# Fitting a nanobody to a helical patch on a DUF507 family protein

The site on this DUF507 family protein from Bacteroidota posed a mixed chemical problem. Its helices presented aromatic and aliphatic side chains alongside glutamate, lysine and glutamine, so a binder had to cover greasy surface while leaving polar groups either solvated or paired.

Target sequence: MSLAKMVGKDFELPEEISEAQLREVLVRAFEYLVEDDFPKLVQILYRADVDQDKLKRLLESAENSSSGEVIADAYIARQKAKLEIWNKYSKS

Starting nanobody (VHH): EVQLVESGGGLVQPGRSLTLSCAASGFTVSEWLMGWYRQAPGKQRELVAAIFIALVNLADSVKGRFTISRDNAKNSIYLQMNSLRPEDTALYYCAAQTPSGGLAYWGQGTQVTVSS

The two are predicted to dock like this:
């Protein structure tokens, strides 16, 4: 399981994508969703099980980051955490 | 039982302000997608503002004039309406939706009339 494969469940991604490119795509995607499809944004964050309290604190403390950047970083961090747990237990 | 009770509507002059309140019961407002919708006579119901976590979406027509907020201790959301215009005249509804997108709940509405 790769990070791109996990993210691909919520977003349509190019066949080959670096992690830096993935972040860039997600920042733009989340900026769009905040403005143009708020219910879909909520569903994606819910399905990803993003830590709501942590996201709230990050959004409230962000000085130089857009909402899209904060959301994308929280989403990626959560997906990486899930991937780490998956890899840990798949060795058993 | 999920219930939403709006209050704070009224008749006001253009340029004035109102604050709408929505008291929720049967669920925790901080966990759901909360919003304000409005419907003028003969028009379709339209989104005014929505809040989830600390994320906010405002309709273009109210940006800079309206603010949505949430008070978790009172299990309530609010709509602060400044610089009111006659076109803001409508029945305003509080709405709640589960984050999964399955169910939507509506209040009875509170009337806002902006007129000279």
């Amino acid at each position: 399981m790769s990070l791109a494969k996990m993210v691909g469940k919520d977003f349509e991604l190019p066949e080959e994508i670096s992690e830096a490119q993935l972040r860039e795509v997600l920042v733009r995607a989340f900026e769009y969703l905040v403005e143009d499809d708020f219910p879909k944004l909520v569903q994606i964050l819910y399905r990803a099980d993003v830590d709501q309290d942590k996201l709230k604190r990050l959004l409230e403390s962000a000085e130089n980051s857009s909402s899209g950047e904060v959301i994308a970083d929280a989403y990626i961090a959560r997906q990486k955490a899930k991937l780490e747990i998956w890899n840990k237990y798949s060795k058993s | 039982e999920v219930q939403l009770v709006e209050s704070g509507g009224g008749l006001v002059q253009p340029g004035r302000s109102l604050t709408l309140s929505c008291a929720a019961s049967g669920f925790t407002v901080s966990e759901w997608l909360m919003g304000w919708y409005r419907q003028a006579p003969g028009k379709q119901r339209e989104l005014v503002a929505a809040i989830f976590i600390a994320l906010v979406n405002l309709a273009d027509s109210v940006k800079g004039r309206f603010t949505i907020s949430r008070d978790n201790a009172k299990n309530s959301i609010y709509l602060q309406m400044n610089s009111l215009r006659p076109e803001d005249t409508a029945l305003y509804y509080c709405a709640a939706q589960t984050p999964s997108g399955g169910l939507a709940y509506w209040g009875q509405g509170t009337q806002v009339t902006v007129s000279s």

Numbering runs sequentially along each chain, without an antibody scheme. All structures and outcomes here were computed predictions, not laboratory measurements. Each mutant was compared with the parent sequence, meaning the best design at that point, and every substitution was in the binder.

Initially, binder Leu33, Ala50, Phe52, Leu55 and Asn57 surrounded target Phe38. Binder Pro99 and Ser100 rested on target Tyr46, and framework Lys63 formed a salt bridge with target Glu35.

## Ser30Gly and Phe52His

This mutant was predicted to bind about as well as the parent sequence, which was retained. Binder His52 covered target Phe38 and Val42 as phenylalanine had, while position 30 still only grazed target Gln52. A flat, more polar ring apparently could do a similar job.

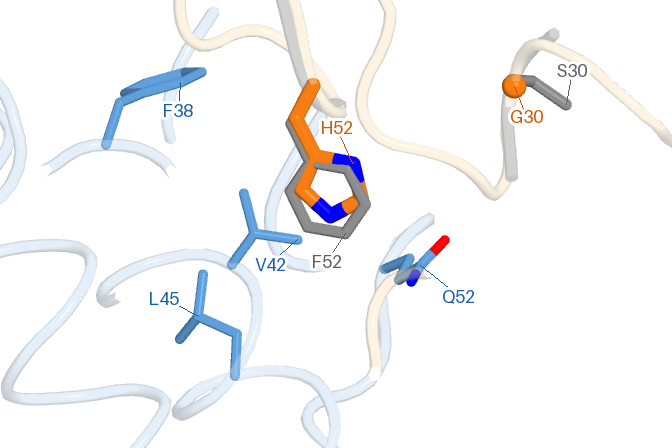
Phe52His and Ser30Gly, with old side chains gray, new ones orange, and target Phe38, Val42, Leu45 and Gln52 blue. Throughout, dashed lines are the polar contacts of just the one model drawn; the text goes by what most predictions agree on, which may be fewer bonds.

## Leu55Phe

Predicted binding after Leu55Phe fell sharply. This CDR2 leucine had nestled against target Phe38, Leu59 and Ile71, whereas the mutant could not be placed reliably. Since both residues are hydrophobic, the ring's size or shape was the likely problem.

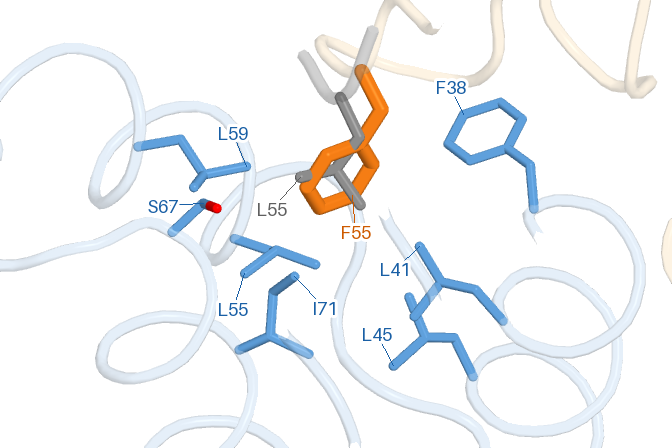
Leu55Phe among target residues including Phe38, Leu59 and Ile71.

## Ile53Met and Ala104Ile

The computed outcome for target engagement was an improvement, and both substitutions entered the parent sequence. Binder Met53 kept isoleucine's contact with target Gln52 but lost Lys56, and position 104 in CDR3 had no consistent partner before or after. The contacts did not explain the gain.

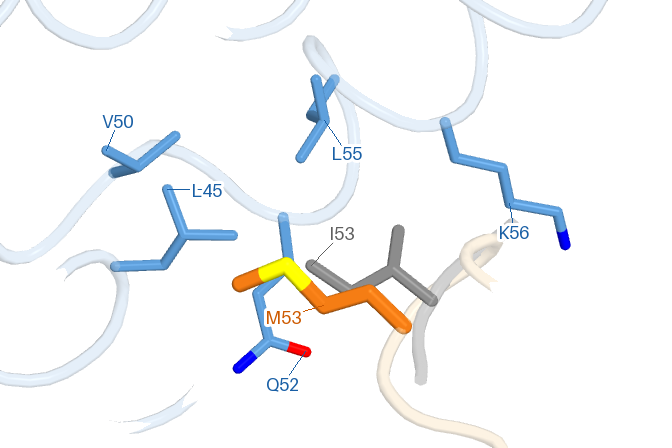
Ile53Met near target Leu45, Val50, Gln52, Leu55 and Lys56.

## Phe52Met and Leu55Val

This mutant showed far poorer modelled binding. Binder Phe52 had covered target Phe38 and Val42, and binder Leu55 had reached Phe38, Leu59 and Ile71, but no dependable arrangement emerged afterwards. Removing a ring and shortening the leucine may have left this hydrophobic surface underfilled.

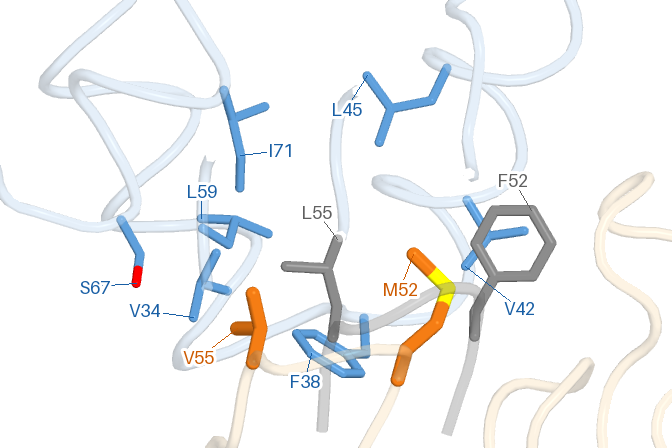
Leu55Val and Phe52Met beside target Phe38, Val42, Leu59 and Ile71.

## Met53Phe and Asn57Lys

The predicted outcome was a loss of binding. Binder Phe53 still touched target Gln52. Binder Lys57 stayed against target Phe38, traded asparagine's hydrogen bond to the Val34 backbone for one to the Glu35 backbone, and added packing and a salt bridge with Glu35. That ion pair may not have repaid its desolvation cost, although either substitution could have been responsible.

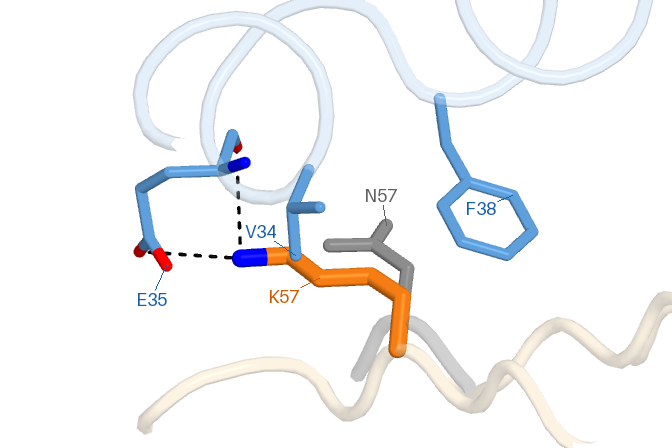
Asn57Lys with target Val34, Glu35 and Phe38.

## Ala54Asp, Asn57Thr and Pro99Phe

This mutant was expected to bind far less avidly than the parent sequence. Binder Ala54 had contacted target Lys56, Asn57 had engaged target Val34 and Phe38, and Pro99 had leaned on target Tyr46. The new complex was too uncertain to separate the effects of added charge, altered hydrogen bonding and a freer CDR3 backbone.

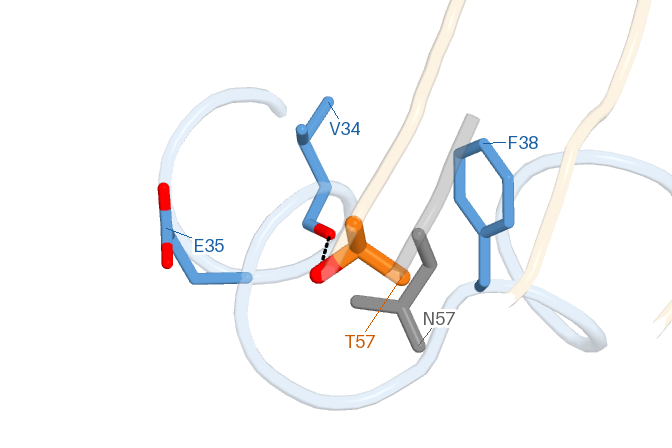
Asn57Thr beside target Val34, Glu35 and Phe38.

## Phe52Trp

Predicted binding after Phe52Trp improved, and tryptophan joined the parent sequence. Phenylalanine had contacted target Phe38 and Val42, whereas the indole spanned Val42, Leu45, Tyr46 and Gln52. The larger ring probably helped by extending CDR2's coverage toward the tyrosine already touched by CDR3. As the only substitution, it could take the credit.

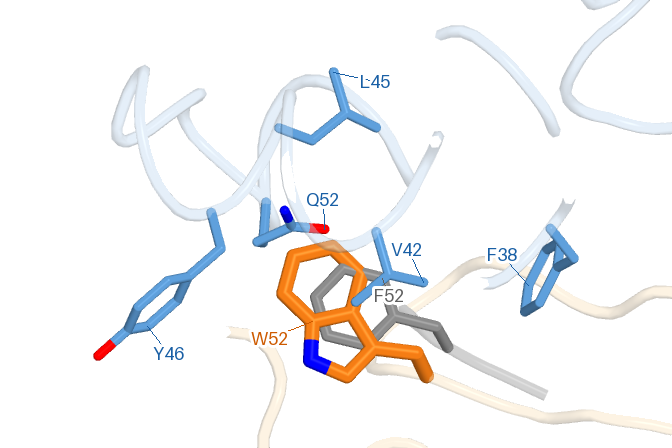
Phe52Trp with target Phe38, Val42, Leu45, Tyr46 and Gln52.

## Gln97Glu

The modelled result for engagement was a large loss. Binder Gln97 had skimmed target Pro39, and glutamate skimmed Pro39 and Gln43. Elsewhere, binder Trp52 lost target Tyr46 and Gln52, although binder Met53 and Ala54 gained target Leu55 and Leu59, respectively. A charge at the interface rim may have shifted how the whole nanobody sat.

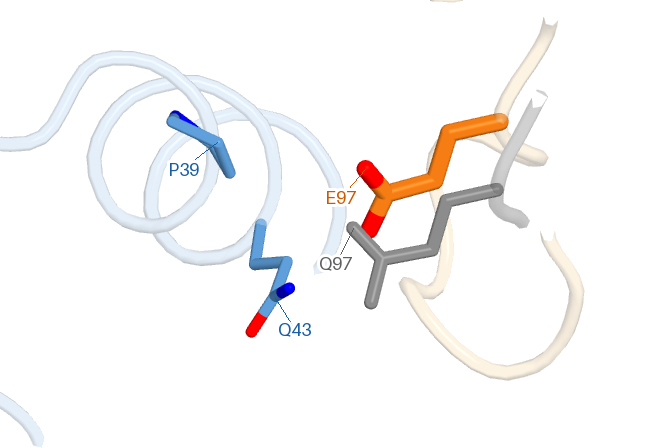
Gln97Glu near target Pro39 and Gln43.

## Gly102Ala

The Gly102Ala mutant showed much poorer predicted binding. Neither residue contacted the target consistently, yet binder Trp52 again lost target Tyr46 and Gln52, and Ala54 lost target Lys56. New contacts from binder Met53 to target Leu55 and from Asn57 to the target's Glu35 backbone did not compensate. Glycine permits backbone angles that alanine disfavors, so CDR3 may have needed that freedom.

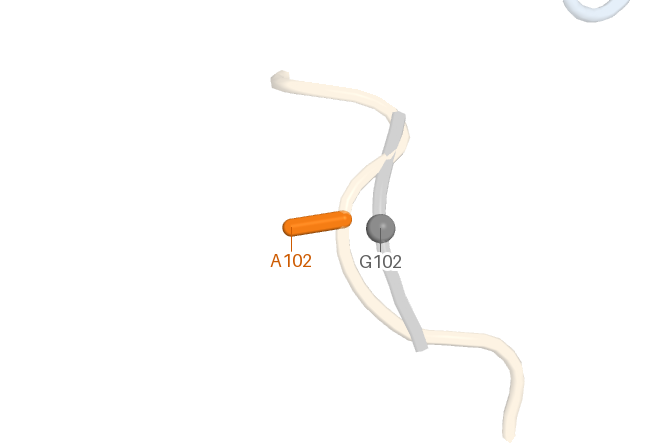
Gly102Ala, with the old binder laid onto the new pose and no target residue near enough to draw.

## Val56Thr, Leu58Tyr and Gly102Ala

The computed outcome was a large loss of binding. Binder position 56 still brushed target Phe38, while 58 and 102 remained without stable partners. Binder Met53 gained target Leu55 and Asp60 no longer sat near the like-charged target Glu35, but Trp52 lost target Tyr46 and Gln52. This resembled Gly102Ala alone, so the other two substitutions could not be judged.

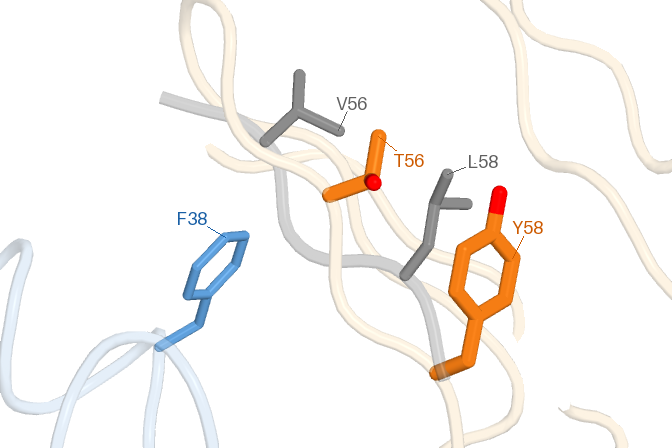
Val56Thr and Leu58Tyr with target Phe38.

## Ala54Ser and Asn57Ile

This mutant was predicted to bind much less avidly than the parent sequence, and its docking was unresolved. Binder Ala54 had touched target Lys56, while Asn57 had lain against target Phe38 and hydrogen-bonded to the Val34 backbone. An isoleucine side chain cannot hydrogen-bond, a plausible cause, though the more polar serine could also have contributed.

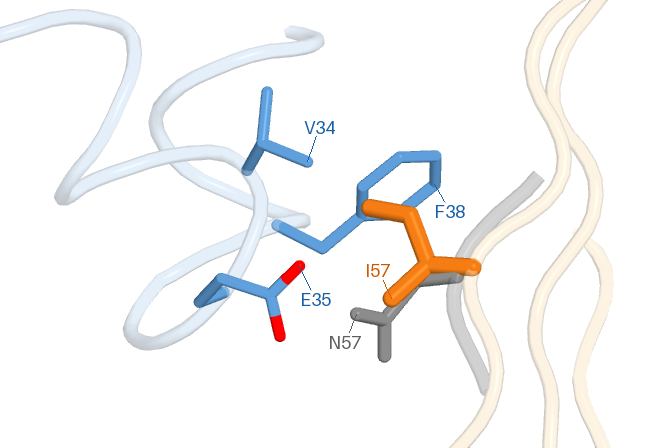
Asn57Ile laid onto the earlier design's pose, with target Val34, Glu35 and Phe38.

## Leu33Phe

Modelled binding after Leu33Phe dropped steeply. This CDR1 position kept its target partners Phe38, Pro39 and Val42. Binder Leu47 gained target Pro39 and Met53 gained target Leu55 and Lys56, but Trp52 lost target Gln52 and Ala54 lost target Lys56. The bulkier ring may have wedged the binder into a less favorable orientation.

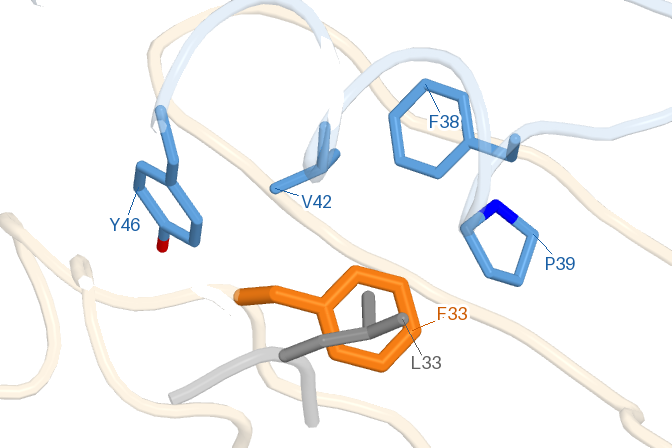
Leu33Phe against target Phe38, Pro39, Val42 and Tyr46.

## Asn57Arg, Pro99Tyr and Ser100Met

The predicted effect on engagement was a severe loss, with no trustworthy binding geometry. Binder Asn57 had held target Val34 and Phe38, and Pro99 and Ser100 had met target Tyr46. All three replacements were larger, so crowding was possible in either loop.

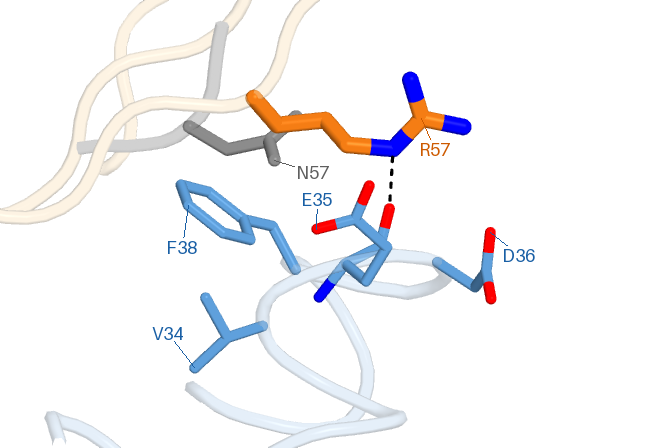
Asn57Arg near target Val34, Glu35, Asp36 and Phe38.

## Ala50Ile, Leu55Tyr and Asn57Leu

This mutant showed far weaker computed binding and could not be positioned with confidence. All three original residues had bordered target Phe38, with binder Leu55 also touching the target's own Leu55. Adding bulk around one ring while removing asparagine's hydrogen bond to target Val34 probably spoiled the fit.

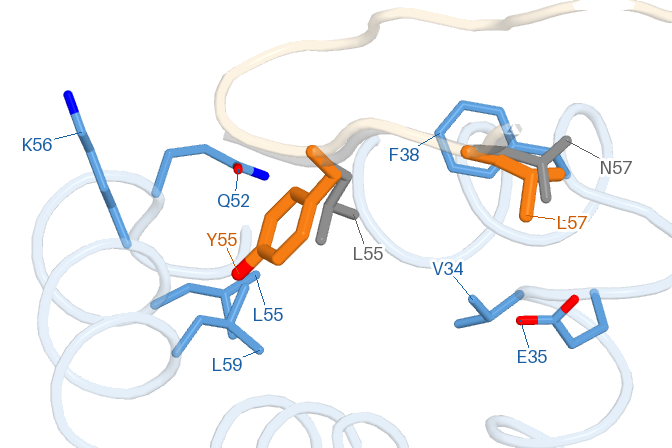
Leu55Tyr and Asn57Leu laid onto the earlier design's pose, near target Val34, Phe38, Leu55 and Leu59.

## Leu33Val, Ser100Ala and Gly101Leu

The expected outcome was a loss of binding. Binder Val33 kept target Val42 but no longer reached Phe38 or Pro39, and Ala100 stayed on target Tyr46. Where Gly101 had grazed target Gln43, leucine covered target Pro39 and Val42. CDR2 gained contacts elsewhere, but its Trp52 lost target Gln52. The added packing perhaps failed to replace what was lost.

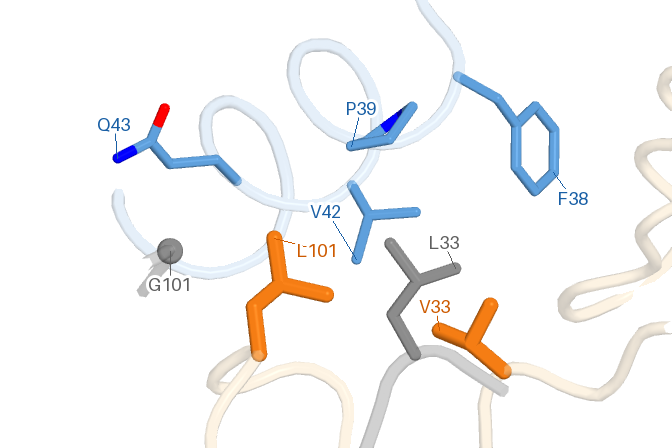
Leu33Val and Gly101Leu with target Phe38, Pro39, Val42 and Gln43.

## Ala54Ile and Pro99Gln

This mutant was predicted to bind far less avidly than the parent sequence. Binder position 54 moved from target Lys56 to Leu59 and Glu60, and Gln99 only brushed target Tyr46 and Gln52, where proline had sat against the tyrosine. Binder Trp52 exchanged target Tyr46 and Gln52 for Leu41, suggesting that the interface had slipped.

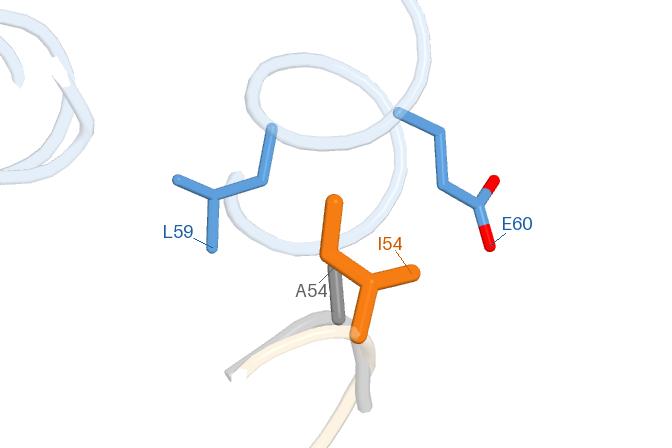
Ala54Ile near target Leu59 and Glu60, with the old binder laid onto the new pose.

## Leu55Thr and Asn57Ser

Computed binding after this pair was greatly reduced, and no convincing complex emerged. Binder Leu55 had contacted target Phe38 and Leu55, and Asn57 had engaged target Val34 and Phe38. Threonine offered less hydrophobic surface, and serine may have been too short for the backbone hydrogen bond.

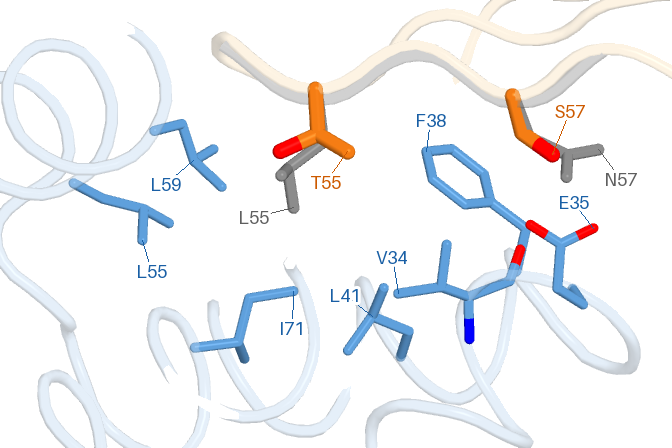
Leu55Thr and Asn57Ser laid onto the earlier design's pose, near target Val34, Phe38, Leu55 and Ile71.

## Met53Ala, Val56Thr and Leu103Glu

The predicted outcome for engagement was an improvement, and all three substitutions were kept. Binder Ala53 still contacted target Gln52, Thr56 grazed target Phe38 as valine had, and position 103 remained without a regular partner. A long side chain at 53 seemed unnecessary, but these contacts did not reveal which substitution helped.

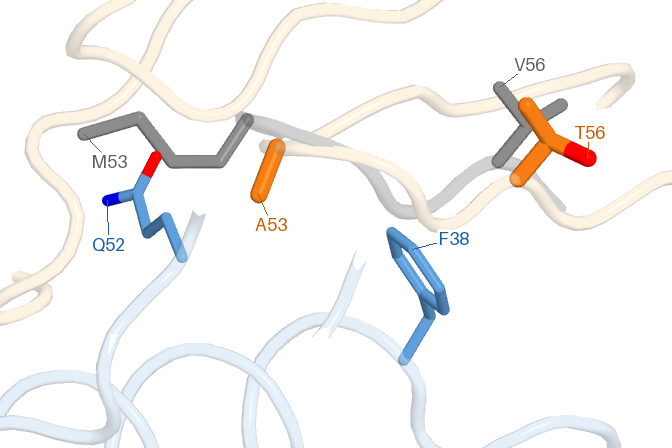
Met53Ala and Val56Thr with target Phe38 and Gln52.

## What the predictions favored

The best design carried Phe52Trp, Ile53Ala, Val56Thr, Leu103Glu and Ala104Ile. It was predicted to bind far better than the starting nanobody, with moderate confidence in its interface.

Final sequence: EVQLVESGGGLVQPGRSLTLSCAASGFTVSEWLMGWYRQAPGKQRELVAAIWAALTNLADSVKGRFTISRDNAKNSIYLQMNSLRPEDTALYYCAAQTPSGGEIYWGQGTQVTVSS

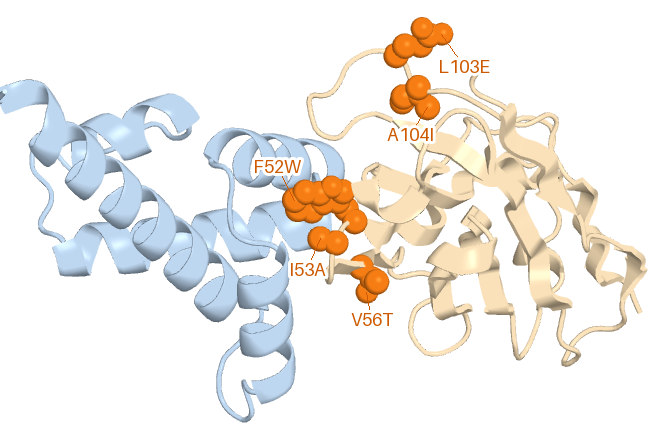
The final complex, with the target pale blue, the binder pale orange and side chains changed from the start as orange spheres.

The predictions favored closely fitted hydrophobic packing around target Phe38. Tryptophan suited binder position 52, where it finally spanned target Phe38, Val42, Leu45, Tyr46 and Gln52. Extra bulk did not help everywhere: at binder positions 33 and 55, leucine clearly beat phenylalanine, and mutants carrying shorter residues there also lost ground.

Around that core, the favored binder kept small alanines at 50 and 54, Asn57 hydrogen-bonded to the target's Val34 backbone, and Pro99 and Ser100 against target Tyr46. These positions were only changed in combinations, so their individual preferences remained less certain. Binder Lys63 still paired with target Glu35, despite the binder's like-charged Asp60 nearby.

The predictions argued against aromatics at binder positions 33 and 55, glutamate at 97 and alanine in place of Gly102. The last two showed that residues with little or no target contact could still matter greatly, possibly by setting how the core met the target.